The target is a Bacillaceae protein annotated as containing a sporulation initiation phosphotransferase B C-terminal domain, and the sequence used may be just one domain of it. The site is mostly helical, with exposed hydrophobic side chains among charged ones, and takes in the N-terminal loop. The binder was a 63-residue minibinder with two helices along this surface.

Target sequence: MREWNVIEVLRHARHDWLNRLQLIKGYIALGNLEKVDEIMNEIIHAAEQESKLSNLTLSKFVSLLLTFNWEQHSFVLHYEVSSPRKLTNFNDEKIFQWFSNLFQIIDDYADPIVQNDLYIEMNLEEDVLCFFIKFYGIIKETEAIKQFLHKQTPSFSINSVNINPEALSFEIKIHGE

Starting binder: MTIREELIRAFERQIERAFSLYRSLAAARGRRPSRSDAEAFRRFGDETYERFSSILDDEFPDI

Folding the sequences together gives this model.
Amino acid sequence: MREWNVIEVLRHARHDWLNRLQLIKGYIALGNLEKVDEIMNEIIHAAEQESKLSNLTLSKFVSLLLTFNWEQHSFVLHYEVSSPRKLTNFNDEKIFQWFSNLFQIIDDYADPIVQNDLYIEMNLEEDVLCFFIKFYGIIKETEAIKQFLHKQTPSFSINSVNINPEALSFEIKIHGE
Amino acid sequence: MTIREELIRAFERQIERAFSLYRSLAAARGRRPSRSDAEAFRRFGDETYERFSSILDDEFPDI
């Protein structure tokens, strides 16, 4: 995981904010106030999701997600946290490594000629952390991703795998210890 | 609440979250923010807020 100093973090936050302000300015000039409202709601929603993610007490995993789009990859990462709460009995290092490996193999086999998107929805119920994962774009070779998903990992269960050259979806459940 | 006021509140939350994110990144490496990191964050945050406020005054005047 790359090390970020405080100034680098602030510059990324400011850059993202100024970009959104530029979009709002443009739509005001076009008289499209519906689009302005949509962008403002997206800003609020993103801030809420970052807060929910930060509350999971999985420092390495959270840091991976929150900084992923700051570097160049073959896809854009999106996430949604449905039931945030503090997590006390989960292995942060194992979760971080599994998702780092997932992101790496998707990075290797997603075709950067189009915009690819990876969506991660996470929900905590009882002591099970559930992820619903969907990719949309172009996958140059699906077999390597299939093989990664078929690897057995204790306490991780992967279900409902569907993969073709344009999409991937699956569910992963991680049980607490 | 005006669009300007909503954007200011969203900006303030974004700055607070940026420092929270920095704390998380440091914690992932077994570190804590130093006193000088916190001071740098505050100064950079204040400077950014002043620039943001000035842009809002120019581009989104009160209605």
């Amino acid at each position: 995981m790359r090390e970020w100093n405080v100034i680098e973090v602030l510059r990324h936050a400011r850059h993202d904010w100024l970009n959104r302000l530029q979009l709002i300015k443009g739509y005001i000039a076009l008289g499209n106030l519906e689009k302005v409202d949509e962008i403002m709601n997206e800003i609020i929603h993103a801030a809420e999701q970052e807060s929910k993610l930060s509350n999971l007490t999985l420092s390495k995993f959270v840091s991976l997600l929150l900084t992923f789009n700051w570097e160049q990859h073959s896809f854009v990462l999106h996430y949604e946290v449905s039931s945030p709460r503090k997590l006390t009995n989960f292995n942060d290092e194992k979760i971080f490594q599994w998702f780092s490996n997932l992101f790496q193999i998707i990075d290797d086999y997603a075709d950067p000629i189009v915009q690819n998107d990876l969506y991660i929805e996470m929900n905590l119920e009882e002591d099970v952390l559930c992820f619903f994962i969907k990719f949309y774009g172009i996958i140059k070779e699906t077999e390597a991703i299939k093989q990664f998903l078929h690897k057995q990992t204790p306490s991780f269960s992967i279900n409902s795998v569907n993969i073709n050259p344009e999409a991937l979806s699956f569910e992963i459940k991680i049980h607490g210890e | 609440m005006t669009i300007r006021e909503e954007l200011i509140r969203a900006f303030e939350r974004q700055i607070e979250r940026a420092f929270s994110l920095y704390r998380s990144l440091a914690a992932a490496r077994g570190r804590r923010p130093s006193r000088s990191d916190a001071e740098a964050f505050r100064r950079f945050g204040d400077e950014t807020y002043e620039r943001f406020s000035s842009i809002l005054d120019d581009e989104f005047p009160d209605i």

All structures and binding effects described here were predicted by computation, and none was measured. Each trial made one change to the baseline, the best design up to that point.

## Trial 1: position 24

With p.Ser24Ile, in the binder's first helix, the modelled interface improved. The serine had only grazed target Ser59 and Ser63, whereas isoleucine packed against target Ser54 and Val62. A larger, nonpolar side chain probably filled space that serine left open. The change entered the baseline.

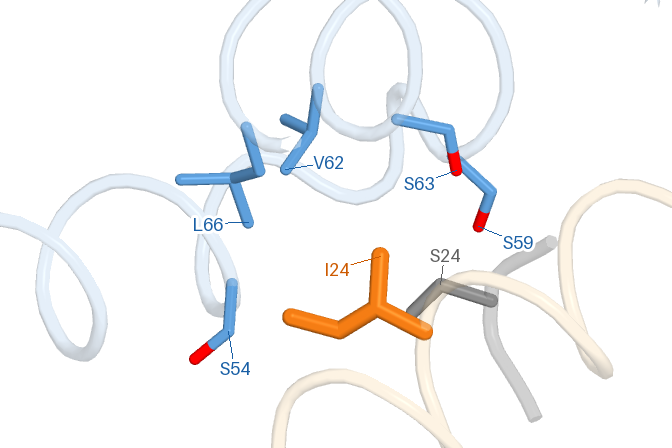
Close-up of p.Ser24Ile, with the old side chain gray, the new one orange, and target Ser54, Ser59, Val62, Ser63 and Leu66 blue. Each close-up shows one of several predicted models, with close polar atoms joined by dashes; the text follows the consensus of the predictions, so the two can differ.

## Trial 2: position 8

The change p.Ile8Leu, also in the first helix, left predicted affinity about the same. Neither isomer made lasting contact with the target, so branching probably mattered little here. Ile8 stayed.

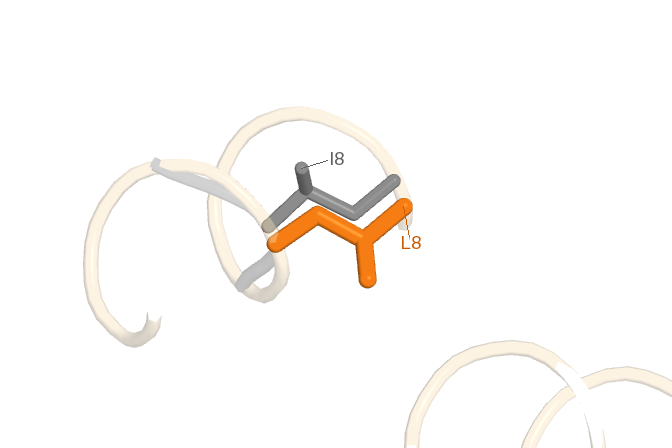
Close-up of p.Ile8Leu, with no target residue near enough to draw.

## Trial 3: position 29

The design carrying p.Arg29His, at the end of the first helix, was predicted to bind better. Histidine gave up arginine's salt bridge to target Glu3, but still packed there, kept the hydrogen bond to the backbone of target Met1 and added packing against that residue. The compact ring may suit this loop better. Elsewhere, binder Gln14 and Arg17 gained polar contacts with target Asp16. His29 was carried forward.

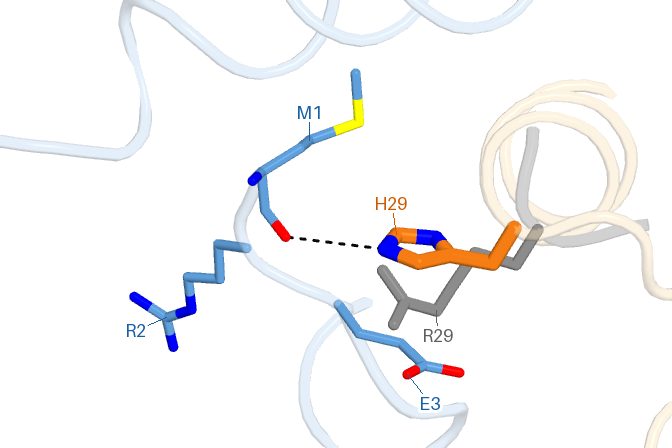
Close-up of p.Arg29His with target Met1, Arg2 and Glu3.

## Trial 4: position 59

Shortening an acid in the second helix with p.Glu59Asp made little difference to predicted binding. Aspartate kept the salt bridge to target Lys25 and also packed against it, so either length seemed to serve in this design. Glu59 remained.

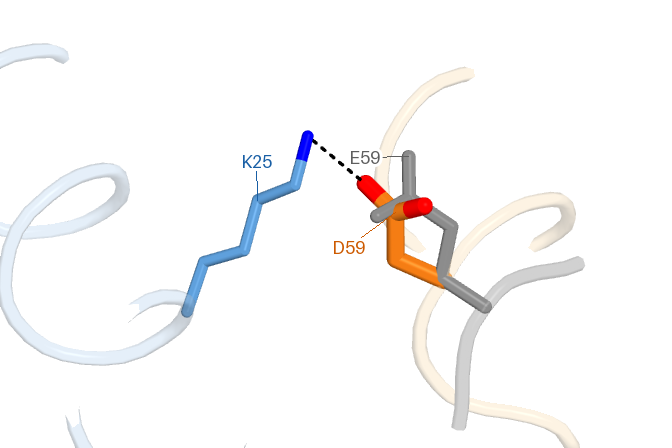
Close-up of p.Glu59Asp with target Lys25.

## Trial 5: position 60

After p.Phe60Val, in the binder's C-terminal loop, the modelled interface was about as good as before. Phenylalanine had lain against target Lys25 and Ile28, while valine reached only Ile28. Binder Glu59 gained packing on Lys25, perhaps compensating. The baseline was unchanged.

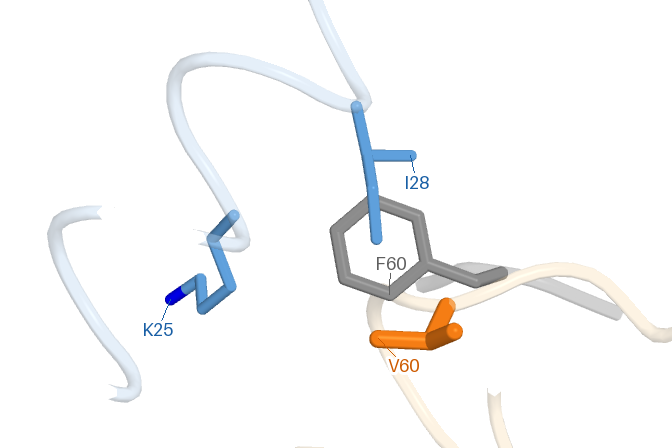
Close-up of p.Phe60Val with target Lys25 and Ile28.

## Trial 6: position 44

Predicted affinity was lower with p.Phe44Val, in the second helix. The ring had spanned target Leu10, Ala13 and Arg14, and valine retained only Leu10. This stretch of target helix apparently needed a broad side chain to cover it, and Phe44 was kept.

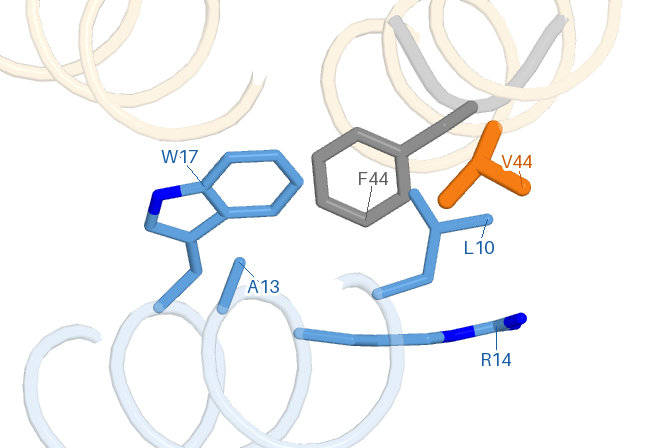
Close-up of p.Phe44Val with target Leu10, Ala13, Arg14 and Trp17.

## Trial 7: position 6

Early in the first helix, p.Glu6Leu was expected neither to help nor to hurt. It removed a negative charge near target Asp37, but leucine only brushed target Met40, where glutamate had packed. Less repulsion and poorer packing may have cancelled out. Glu6 stayed.

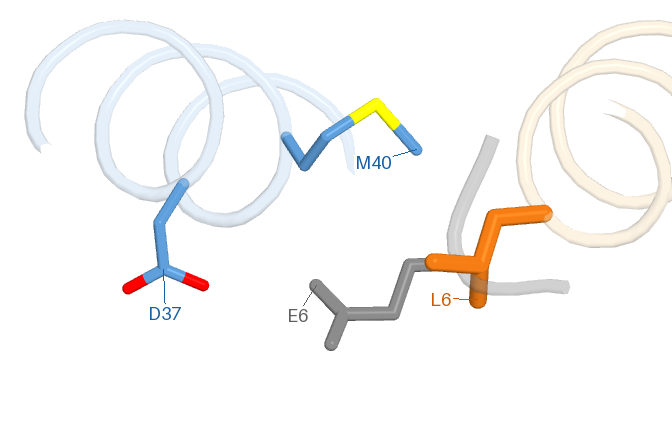
Close-up of p.Glu6Leu with target Asp37 and Met40.

## Trial 8: position 28

With p.Ala28Leu, late in the first helix, the modelled interface deteriorated. Leucine kept alanine's contacts with target Ser59 and Lys60 and added Met1. However, binder Ile24 lost target Val62, and binder Gln14 and Arg17 lost target Asp16, suggesting that the bulk displaced the helix. The change was dropped.

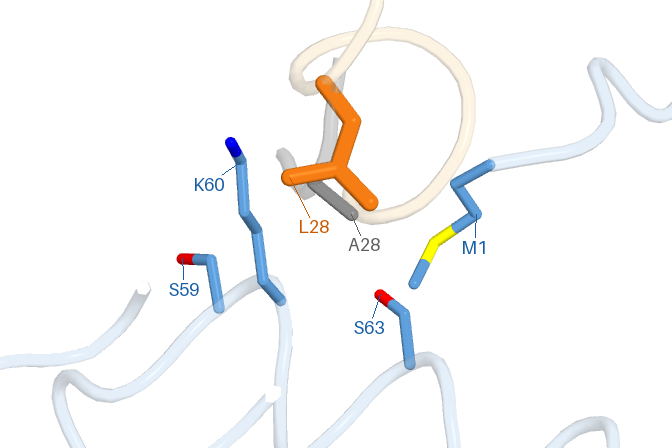
Close-up of p.Ala28Leu with target Met1, Ser59, Lys60 and Ser63.

## Trial 9: position 11

The first-helix change p.Phe11Leu left predicted binding essentially level. Both side chains packed against target Trp17, a contact that did not seem to require an aromatic ring in this design. The baseline retained Phe11.

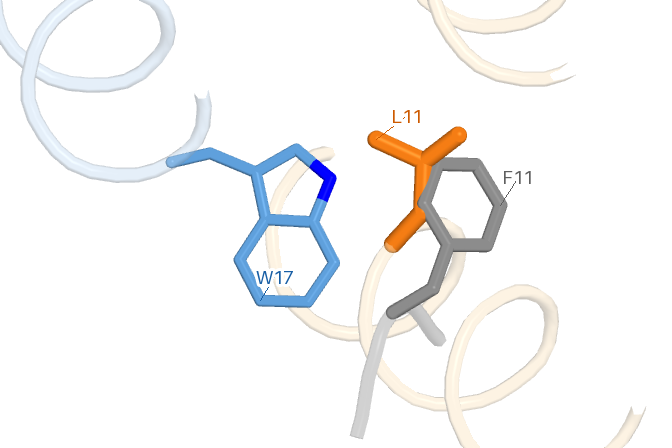
Close-up of p.Phe11Leu with target Trp17.

## Trial 10: position 28

The variant with p.Ala28Glu was predicted to bind worse. Glutamate added hydrogen bonds to target Ser59 and the Lys60 backbone, but brought its charge near target Asp92. As with leucine, binder Ile24 lost target Val62 and binder Arg17 lost target Asp16. Size was the likely shared problem, with repulsion possibly adding to it. Ala28 remained.

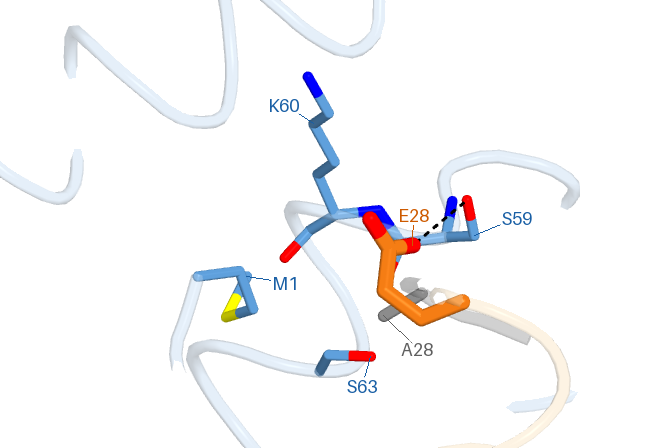
Close-up of p.Ala28Glu with target Met1, Ser59, Lys60 and Ser63.

## Trial 11: position 49

Predicted affinity was much higher with p.Tyr49Ala, in the second helix. Neither residue had a persistent target contact, so contacts at this position did not explain the gain. Elsewhere, binder Ala10 gained packing on target Ile44, and binder Phe11 on target Arg20 and Ile43. Removing the ring may have let the helices settle differently against the target. This design became the baseline.

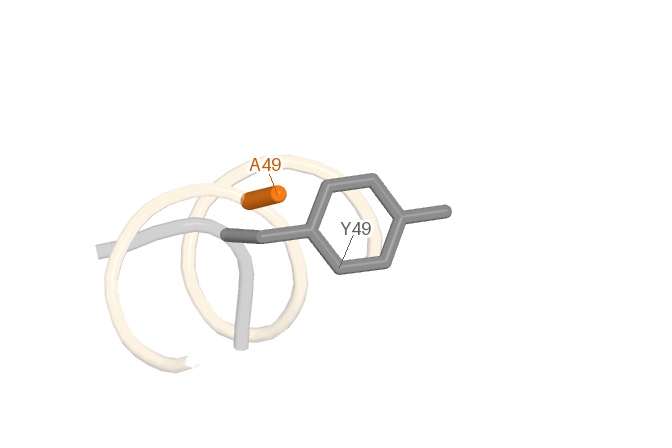
Close-up of p.Tyr49Ala, with no target residue close enough to show.

## Trial 12: position 60

Adding a hydroxyl with p.Phe60Tyr had no appreciable effect on the modelled interface. Tyrosine covered target Lys25 and Ile28 as phenylalanine had, and the hydroxyl found no hydrogen bond to the target. Phe60 was retained.

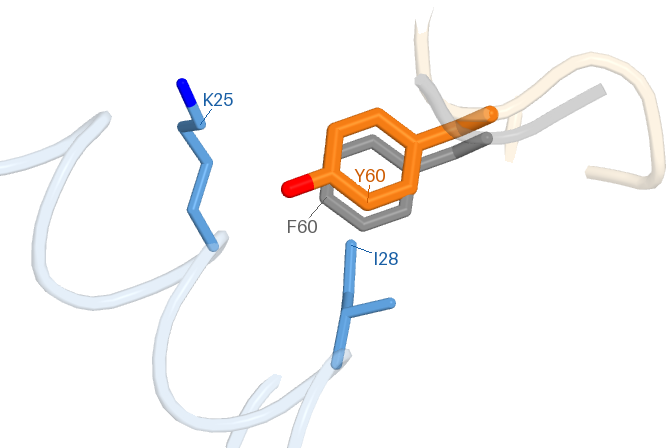
Close-up of p.Phe60Tyr with target Lys25 and Ile28.

## Trial 13: position 21

The first-helix change p.Leu21Phe was expected to hurt binding badly. The ring kept leucine's contacts with target Leu66 and Trp70 and also reached Glu50. Farther along the helix, though, binder Ala10 lost target Ile44, and binder Phe11 lost target Arg20 and Leu21. The ring was probably too large to fit without shifting the helix, and it was not adopted.

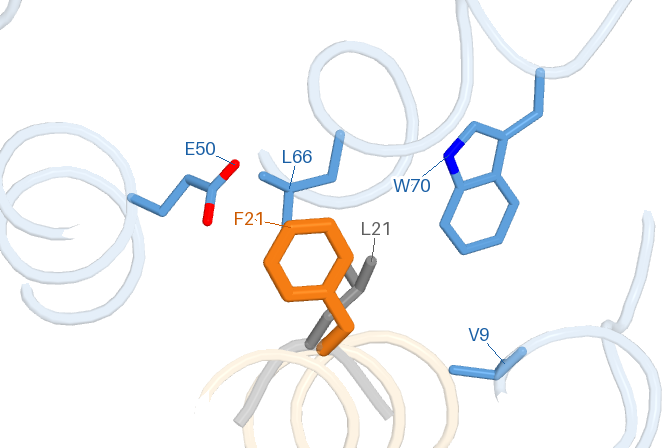
Close-up of p.Leu21Phe with target Val9, Glu50, Leu66 and Trp70.

## Trial 14: position 59

On the baseline containing Ala49, p.Glu59Asp was predicted to bind far worse. Aspartate again held the salt bridge to target Lys25, so the local contacts did not account for the drop. Binder Ala10 lost target Met40 and Ile44, and binder Phe11 lost target Arg20. A change tolerated in trial 4 may have been incompatible with the newer arrangement. Glu59 stayed.

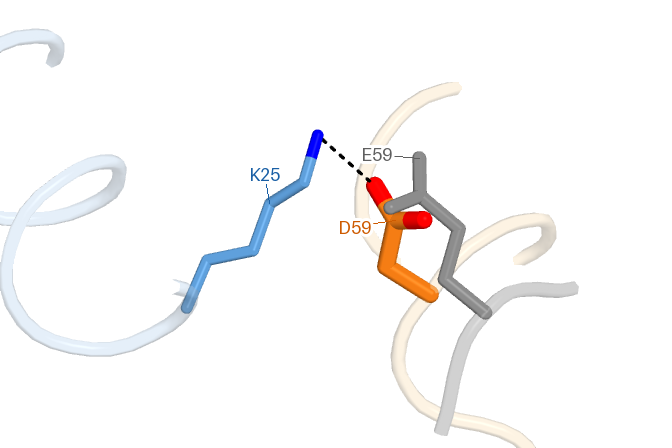
Close-up of p.Glu59Asp beside target Lys25.

## Trial 15: position 60

Tried on this same baseline, p.Phe60Val made the modelled interface deteriorate sharply. As in trial 5, valine touched target Ile28 but not Lys25. This time binder Ile3 also lost target Leu33, and binder Ala10 lost Ile43 as well as Met40 on the target. Since tyrosine was tolerated, the newer arrangement may have depended on a ring here. Phe60 remained.

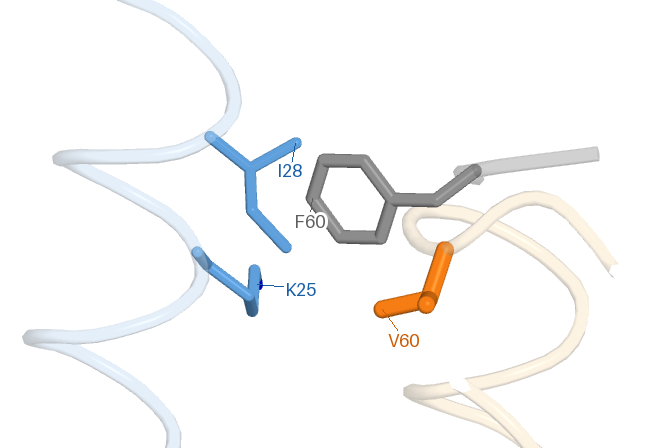
Close-up of p.Phe60Val beside target Lys25 and Ile28.

## Trial 16: position 10

With p.Ala10Leu, in the first helix, predicted affinity was much lower. Leucine kept alanine's contacts with target Met40, Ile43 and Ile44 and added Trp17, but neighboring binder Phe11 lost target Arg20, Leu21 and Ile24. Alanine's small size had probably let the helix sit close enough for that ring to pack. Ala10 was kept.

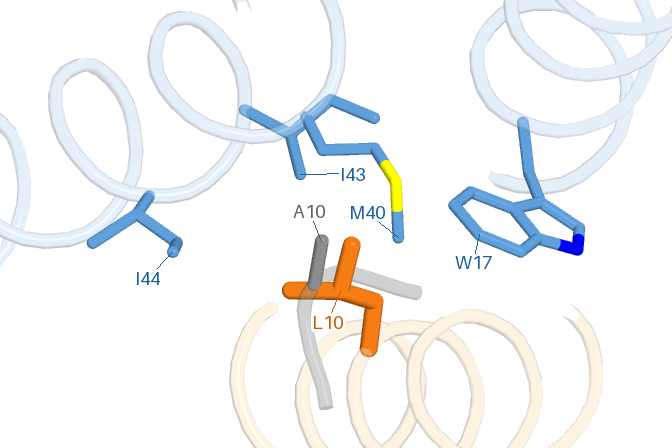
Close-up of p.Ala10Leu with target Trp17, Met40, Ile43 and Ile44.

## Trial 17: position 25

The design with p.Leu25Ile, in the first helix, was predicted to bind much worse. Isoleucine still met target Trp4, Thr67 and Trp70 but lost Ser63, and distant contacts of binder Ile3 and Ala10 disappeared. Branching next to the backbone, which is also less favorable in a helix, may have altered the fit. Leu25 stayed.

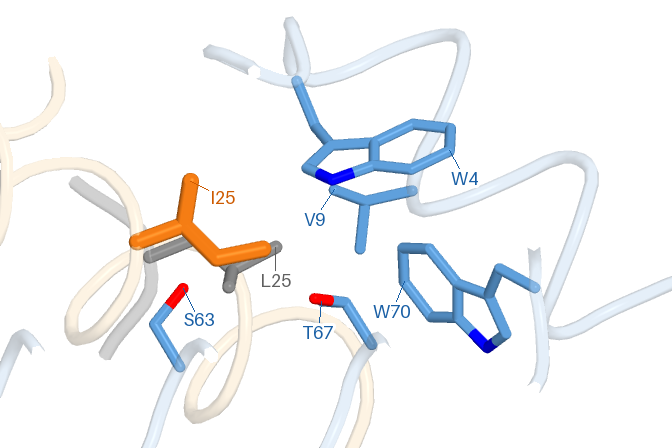
Close-up of p.Leu25Ile with target Trp4, Val9, Ser63, Thr67 and Trp70.

## The final design and the target's preferences

The best design came from trial 11 and combined p.Ser24Ile, p.Arg29His and p.Tyr49Ala. It was predicted to bind far better than the starting binder, and its interface was modelled with confidence.

Final binder: MTIREELIRAFERQIERAFSLYRILAAAHGRRPSRSDAEAFRRFGDETAERFSSILDDEFPDI

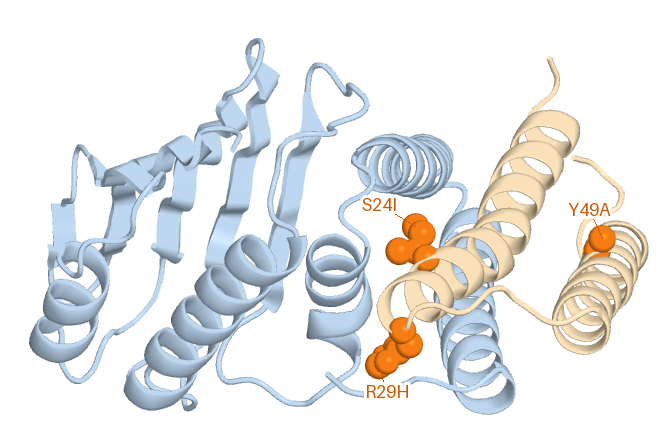
The whole final complex, with the target pale blue, the binder pale orange, and side chains that differ from the start as orange spheres.

The predictions favor closely fitted hydrophobic side chains along the binder's first helix: Leu21 against target Leu66 and Trp70, Ile24 against target Val62, and Leu25 against target Trp4, Thr67 and Trp70. Binder Phe11 occupied the patch around target Trp17, although leucine was tolerated there in an earlier baseline. Alanine was preferred at binder positions 10 and 28, where the helix approached the target closely, and histidine at 29 beside the target's N-terminal loop.

Beyond that helix, the predictions favor a broad ring at binder position 44 over target Leu10, Ala13 and Arg14, and glutamate at 59 with an aromatic residue at 60 beside target Lys25. They also favor alanine over tyrosine at 49, despite its lack of target contact.

They argue against extra bulk at binder positions 10, 21 and 28, even when it adds local contacts, and against isoleucine at 25 or valine at 44. With Ala49 in place, aspartate at 59 and valine at 60 are also best avoided, although both had looked harmless before.